How does one antibody cover a surface that is both oily and highly charged? This site, on a LysR-family regulatory helix-turn-helix protein from Cupriavidus, sets hydrophobic helical side chains beside a pair of glutamates and an arginine-rich loop.

Target: MDQLAAMQIFTNIVDRGGCVRASEALGIPKSVIFRSIILLESQLGARLICRTTRNVRLTEEGAYYYGMCKRILSAIAEADLSEGQNQA

Starting antibody Fv: VH: EVQLVQSGPEVKKPGASIKVSCRASGYTFEVSIVTWVRQAPGQGLEWMGWIIPFYGTGNSAQKFQGRVTMTTDTSTSTAYMEVRSLRSDDTAVYYCARKEFDLGTFKMELYWGQGTLVTVSS VL: DIVMTQSPLSLPVTLGQPASISCRSSRGPLDDDDEISVNWFQQRPGQSPRRLIHNNSQRASGVPDRFSGSGSRTDFTLKISRVEAEDVGVYYCMQSHGTPKTFGQGTKVEIK

The predicted pose of the binder on its target:
């Protein structure tokens, strides 16, 4: 799984409050969203989303990784904006 | 090689407070999760809480809220945990553990301090 | 809080023989497709804890392959295929499925 895509999926689950809303926002089936998070957690060796409630809640590892993801994705967006400004 | 070095053992009276330090030596990433776990003599491990130094966010288990404060000093790579209003049942070895994301392996790696014995007796 | 119950609490073993430690959670996962997330730790005498297994069955870096984890729903197991002298110590399960994270009571492994 592409690490950038995994970051986008994870942040959208958090920002939009669940897999259903993330699926709608990204145009990706819910089953793919859920499987992607399971794979990401397995790869990291840590749970990111607390599984004791139906509401989206982050573990401490999740809070840590979410902050990292937002900064990385913001830096990518700034680079794209700078590249677009070079096009006249 | 990452090493976590904690402050030395202390003896305290009930009602006092204790501040345990945990310093990372060598090159360390400032973006980590610092977790505190304690172990009363002859007893098991008890998770206390966590803090992320870079984000300044953290939380403690509900049983410790109100009398445990966790802080960090990123300039010295040191985490602190303070327990106020000590009671005899706070006698324990207090461990810090640091969890760091390693970009090379794409895994969260876990490192432990040596523990700090805090004895609370009258 | 999810309570983790270990058995046995004391486990005398013969060198070179297998050992098995059980851990049960007080609550199962909310979804049928999910599992309680369990880590296993070893604490040798006089030492800090060391993670052996994360996410039920994945060995941590540097952990010998004689250690394995398994389990589903509420029942989890740590196995040592061939006990060595260095395996003496106390073993803890910990759930990281919910908050707060909680440990079992510990299982003391001794060579008999």
């Amino acid at each position: 799984m592409d690490q950038l895509a995994a970051m986008q999926i994870f942040t959208n689950i958090v920002d939009r409050g669940g897999c259903v809303r993330a699926s709608e926002a990204l145009g990706i089936p819910k089953s793919v969203i859920f499987r992607s998070i399971i794979l990401l957690e397995s790869q990291l060796g840590a749970r990111l989303i607390c599984r004791t409630t139906r509401n989206v809640r982050l573990t401490e590892e999740g809070a840590y990784y979410y902050g990292m993801c937002k900064r990385i994705l913001s830096a990518i967006a700034e680079a794209d904006l700078s590249e677009g400004q070079n096009q006249a | 090689e990452v090493q976590l070095v904690q402050s030395g053992p202390e003896v305290k009276k009930p009602g006092a407070s204790i501040k345990v330090s945990c310093r990372a030596s060598g090159y360390t990433f400032e973006v980590s999760i610092v977790t505190w776990v304690r172990q009363a003599p002859g007893q098991g491990l008890e998770w206390m809480g966590w803090i992320i130094p870079f984000y300044g966010t953290g939380n403690s288990a509900q049983k410790f809220q109100g009398r445990v404060t966790m802080t960090t000093d990123t300039s010295t790579s040191t985490a602190y945990m303070e327990v106020r209003s000590l009671r005899s049942d706070d006698t324990a070895v207090y461990y810090c553990a640091r969890k760091e994301f390693d970009l090379g392996t794409f895994k969260m790696e876990l490192y432990w301090g040596q523990g700090t014995l805090v004895t609370v007796s009258s | 809080d999810i309570v983790m119950t270990q058995s046995p609490l004391s486990l005398p073993v013969t060198l070179g023989q297998p050992a098995s430690i059980s851990c049960r959670s007080s609550r199962g996962p909310l979804d049928d497709d999910d599992e309680i997330s369990v880590n296993w730790f070893q604490q040798r005498p006089g030492q800090s804890p060391r993670r052996l297994i994360h996410n039920n069955s994945q060995r941590a870096s540097g952990v010998p392959d004689r250690f394995s984890g398994s389990g589903s729903r509420t029942d989890f197991t740590l196995k040592i295929s061939r006990v060595e002298a260095e395996d003496v110590g106390v073993y803890y399960c910990m759930q990281s499925h919910g908050t707060p994270k909680t440990f079992g009571q510990g299982t003391k492994v001794e060579i008999k």

Every structure and binding verdict here comes from computation, not experiment. H: and L: mark the binder's heavy and light chains, each numbered sequentially, while target residues have no prefix. Each candidate makes one substitution in the template, the best design so far, and replaces it only by improving on it.

## Candidate 1

Q: With glycine in place of L:Ser96, predicted binding about equals the template's. True or false?

A: False; it is worse. This CDR-L3 serine only grazes Arg47, and the variant cannot be placed reliably. Glycine may loosen the loop, but the contacts offer no explanation.

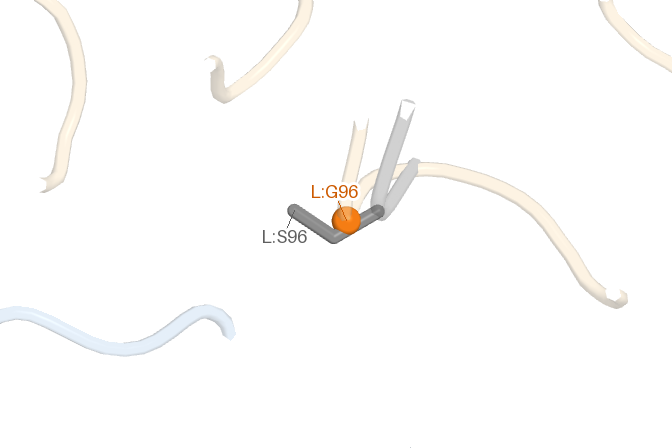
Glycine (orange) in place of L:Ser96 (gray), with no target residue, blue in other close-ups, near enough to draw. In every panel, a dashed line is a polar contact in that particular model; some don't hold up in repeat predictions, and the text doesn't count them.

## Candidate 2

Q: Would valine in place of H:Phe101 be a step backward?

A: No, the prediction is closer to standing still. In CDR-H3, valine keeps the packing against Leu44, Tyr64 and Met68 and the backbone hydrogen bond to Tyr64, and adds Tyr65. Two polar links disappear elsewhere, yet a smaller hydrophobe seems sufficient.

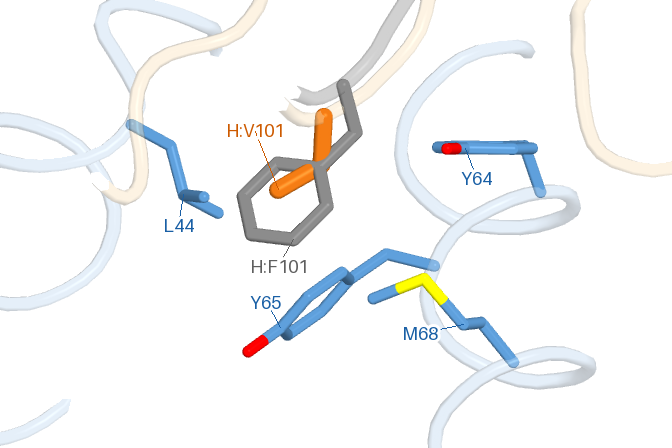
Valine in place of H:Phe101, with Leu44, Tyr64, Tyr65 and Met68.

## Candidate 3

Q: Is leucine in place of L:Ser37 enhancing, neutral or detrimental for predicted affinity?

A: Detrimental. The CDR-L1 serine rests against Arg47. Leucine yields no dependable model of the complex, so the cause remains open.

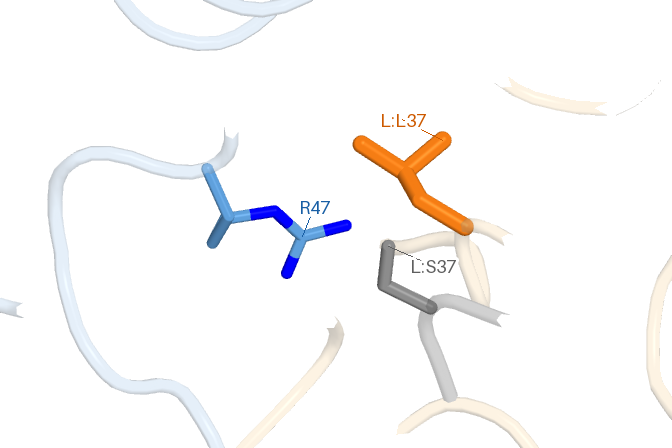
Leucine in place of L:Ser37, with Arg47.

## Candidate 4

Q: Would aspartate in place of H:Val31 make a stronger or a weaker candidate?

A: Stronger, the model suggests, and it becomes the template. This CDR-H1 position keeps its backbone hydrogen bond to Tyr64 and trades packing against Tyr64 and Met68 for a salt bridge with Arg71. Meanwhile, L:Asp31 loses its bridge to Arg54. The gain could come from adding the acid or simply from removing valine.

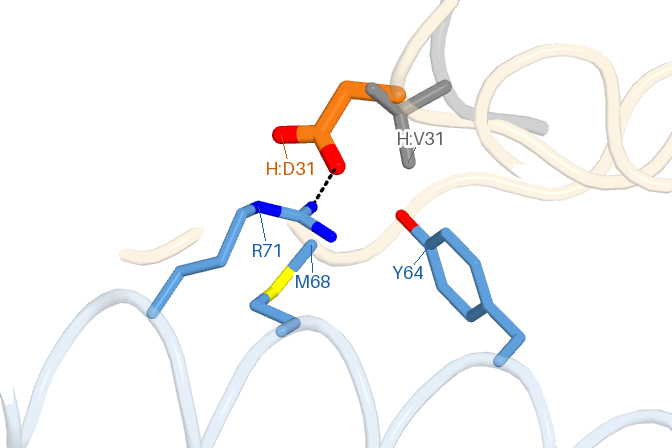
Aspartate in place of H:Val31, with Tyr64, Met68 and Arg71.

## Candidate 5

Q: Does glycine in place of H:Asp31 disrupt association with the target?

A: No, modelled association is about the same. The Arg71 bridge vanishes while the backbone bond to Tyr64 survives. The earlier gain therefore probably owes more to losing valine than to acquiring a charge.

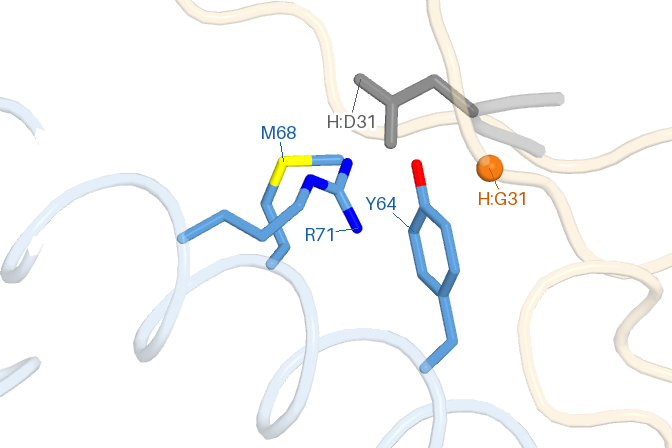
Glycine in place of H:Asp31, with Tyr64, Met68 and Arg71.

## Candidate 6

Q: Should we expect lysine in place of H:Ile52 to leave binding intact, or change it?

A: Expect a change, much for the worse. The CDR-H2 isoleucine lies against Ala63 and Tyr64, and no trustworthy arrangement emerges with lysine. Forcing a charge into this nonpolar contact is plausibly costly.

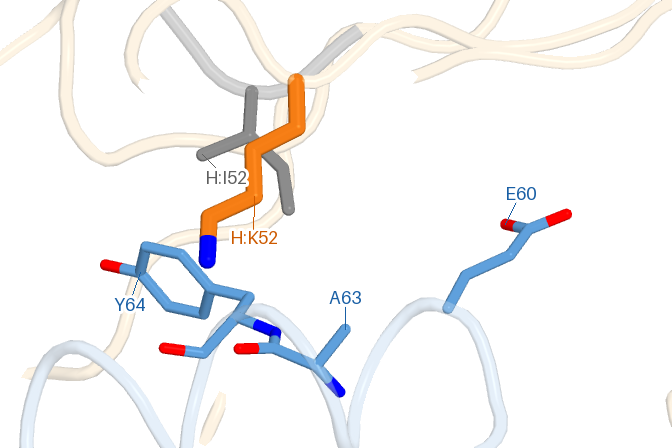
Lysine in place of H:Ile52, with Glu60, Ala63 and Tyr64.

## Candidate 7

Q: Glutamate in place of H:Asp31 roughly matches the template in predicted binding. True or false?

A: True. The longer acid keeps both the Arg71 bridge and the backbone bond to Tyr64, so length seems unimportant here. Aspartate stays.

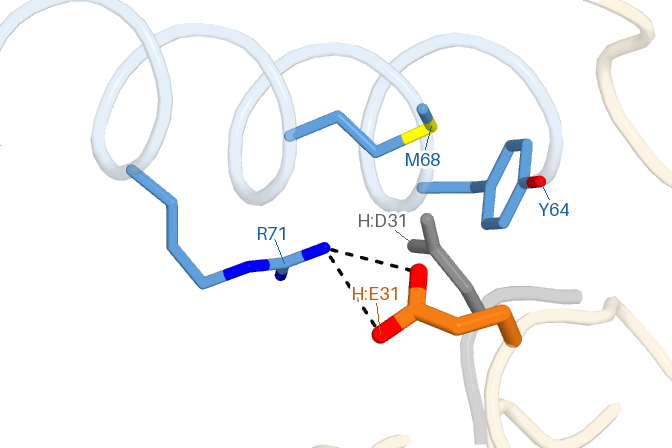
Glutamate in place of H:Asp31, with Tyr64, Met68 and Arg71.

## Candidate 8

Q: Would valine in place of H:Lys99 set the binder back?

A: No, it is a predicted step forward, and the template adopts it. The CDR-H3 lysine forms salt bridges with Glu60 and Glu61, whereas valine only brushes Glu61 and Tyr64. Framework H:Trp47 gains a hydrogen bond to Glu60. Perhaps the bridges do not repay the cost of stripping water from lysine.

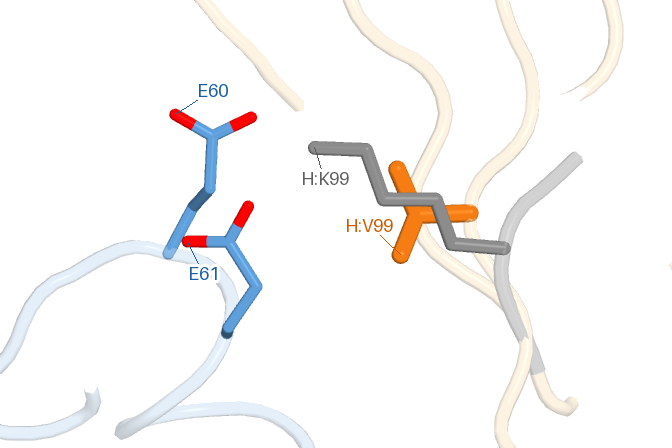
Valine in place of H:Lys99, with Glu60 and Glu61.

## Candidate 9

Q: How would you classify serine in place of H:Phe101: enhancing, neutral or detrimental?

A: Strongly detrimental to computed affinity. Serine still meets Tyr64 and Met68 but gives up Leu44 and Tyr65, and several other contacts shift. Since valine reaches all four and is tolerated, hydrophobic coverage seems to matter more than an aromatic ring.

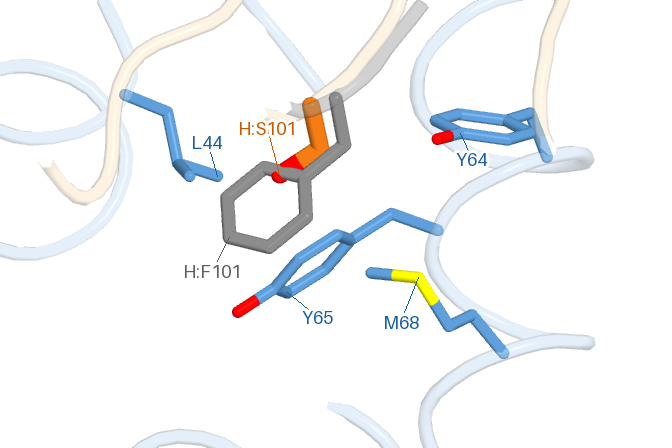
Serine in place of H:Phe101, with Leu44, Tyr64, Tyr65 and Met68.

## Candidate 10

Q: Is the candidate stronger or weaker with phenylalanine in place of H:Tyr55?

A: Weaker, by prediction. The CDR-H2 ring still covers Gly67, but hydrogen bonds to that residue's backbone and to Arg71 are gone. The side chains differ only by a hydroxyl, so those bonds probably matter.

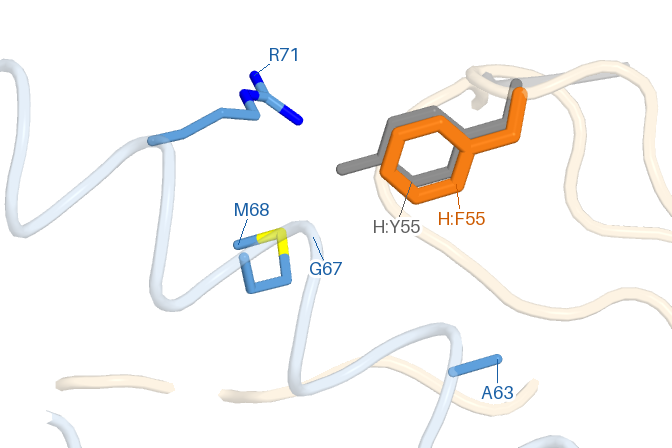
Phenylalanine in place of H:Tyr55, with Ala63, Gly67, Met68 and Arg71.

## Candidate 11

Q: Does glycine in place of H:Ile33 disrupt association?

A: Yes, severely in the model. The CDR-H1 isoleucine presses against Glu60, Glu61 and Tyr64, while glycine makes no lasting contact. H:Asp31 also loses its bond to Tyr64, and H:Phe54 its packing against Arg71, suggesting that isoleucine helps position its neighbours.

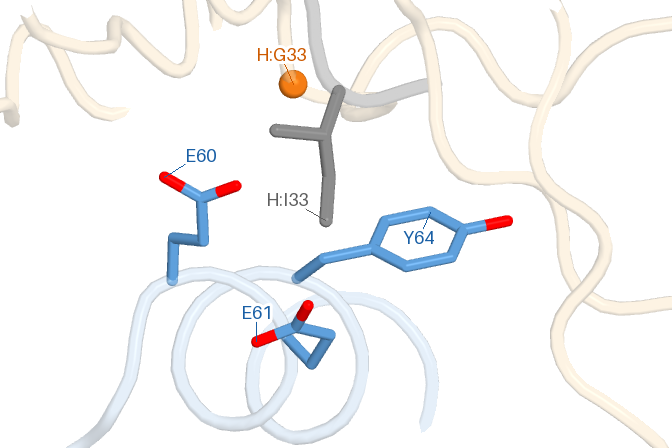
Glycine in place of H:Ile33, with Glu60, Glu61 and Tyr64.

## Candidate 12

Q: Will aspartate in place of L:His97 leave predicted binding intact, or change it?

A: Change it for the better, and the substitution joins the template. In CDR-L3, a hydrogen bond to Arg47 becomes a salt bridge, and one bond to the Arg51 backbone remains. L:Leu30 and L:Asn55 gain bonds to the backbones of Arg51 and Glu41, respectively. An acid plausibly suits this positively charged loop.

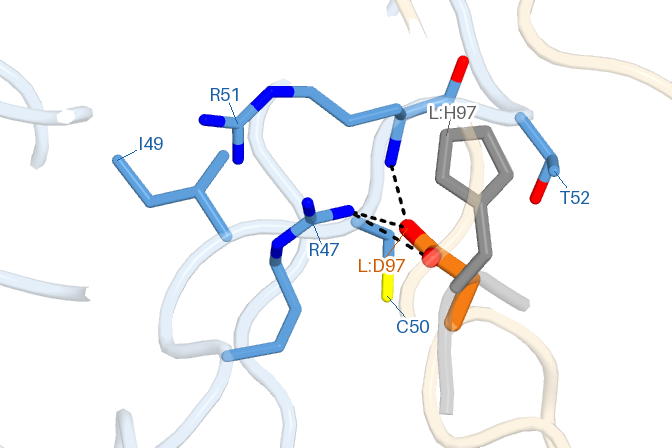
Aspartate in place of L:His97, with Arg47, Ile49, Cys50, Arg51 and Thr52.

## Candidate 13

Q: Serine in place of H:Phe106 leaves computed binding about level. True or false?

A: True. The CDR-H3 ring touches Gln3, Leu40, Gln43 and Leu44, and serine retains only Gln43. The contacts do not explain why that loss is tolerated.

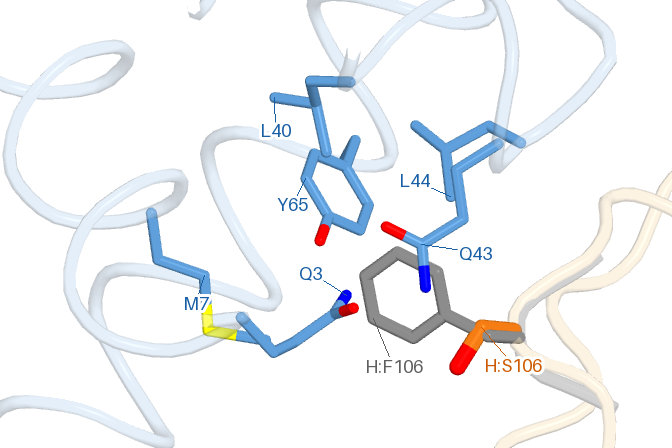
Serine in place of H:Phe106, with nearby residues including Gln3, Leu40, Gln43 and Leu44.

## Candidate 14

Q: Would isoleucine in place of H:Thr35 be a step backward?

A: No, the prediction hardly moves. The CDR-H1 threonine hydrogen-bonds to Glu60, and isoleucine has no persistent target contact. Glu60 has other partners, which may make this bond dispensable.

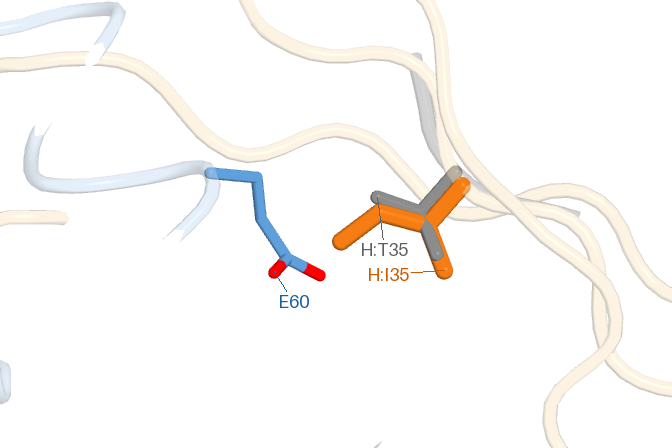
Isoleucine in place of H:Thr35, with Glu60.

## Candidate 15

Q: Is serine in place of L:Thr99 enhancing, neutral or detrimental?

A: Neutral for modelled affinity. Although serine keeps a hydroxyl, this CDR-L3 position loses its hydrogen bond to Arg57, which apparently contributes little.

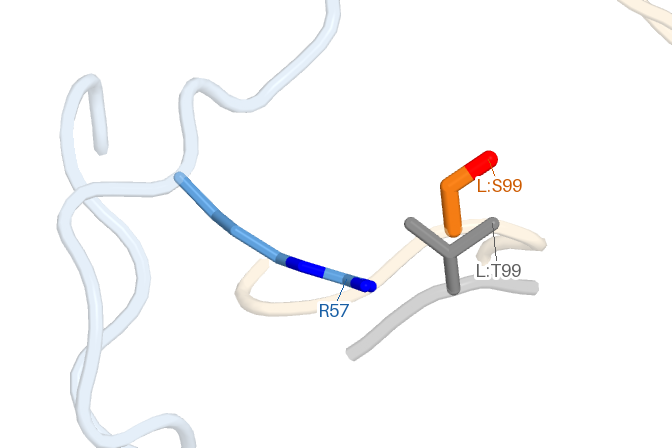
Serine in place of L:Thr99, with Arg57.

## Candidate 16

Q: Would phenylalanine in place of L:Ser37 give a stronger or a weaker candidate?

A: Neither; it is predicted to be equivalent, so serine stays. The ring extends packing from Arg47 to Gly45 and Ala46, while L:Asn55 loses its bond to Glu41. Bulk alone thus seems unlikely to explain leucine's poorer result, though that comes from an earlier template.

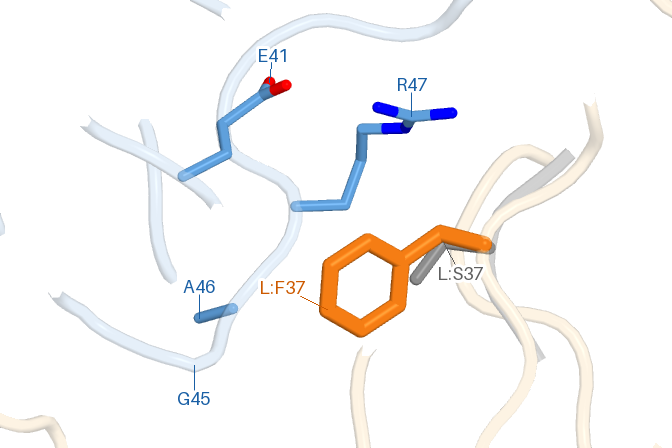
Phenylalanine in place of L:Ser37, with Glu41, Gly45, Ala46 and Arg47.

## What the predictions favor

The best design is candidate 12, which carries H:Asp31, H:Val99 and L:Asp97. Its interface is confidently modelled, and its predicted binding is far better than the starting design's.

Final sequence: VH: EVQLVQSGPEVKKPGASIKVSCRASGYTFEDSIVTWVRQAPGQGLEWMGWIIPFYGTGNSAQKFQGRVTMTTDTSTSTAYMEVRSLRSDDTAVYYCARVEFDLGTFKMELYWGQGTLVTVSS VL: DIVMTQSPLSLPVTLGQPASISCRSSRGPLDDDDEISVNWFQQRPGQSPRRLIHNNSQRASGVPDRFSGSGSRTDFTLKISRVEAEDVGVYYCMQSDGTPKTFGQGTKVEIK

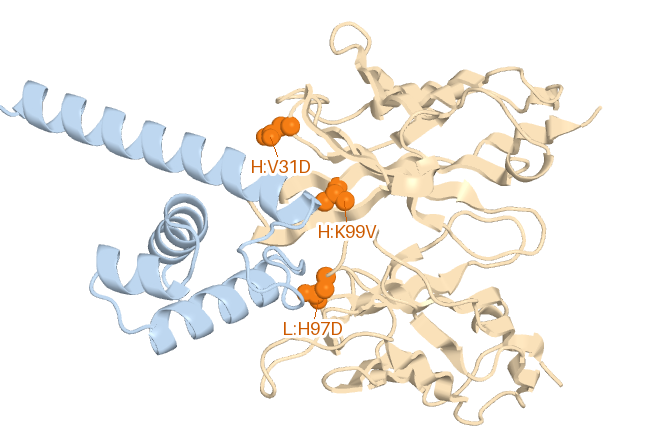
The whole final complex, with the target pale blue, the binder pale orange and the changed side chains as orange spheres.

The predictions favor a hydrophobic core around Tyr64: isoleucine at H:33 and H:52, and phenylalanine or valine at H:101. Around it, they prefer the hydroxyl of H:Tyr55 near Gly67 and Arg71, and aspartate at L:97 facing Arg47. Valine outperforms lysine at H:99 despite the nearby glutamates. At H:31, aspartate, glutamate and glycine serve about equally, while H:106, H:35 and L:99 tolerate the substitutions tried.

They argue against lysine at H:52, glycine at H:33 or L:96, serine at H:101 and leucine at L:37. Above all, they favor preserving the nonpolar core and judging each salt bridge in its own surroundings.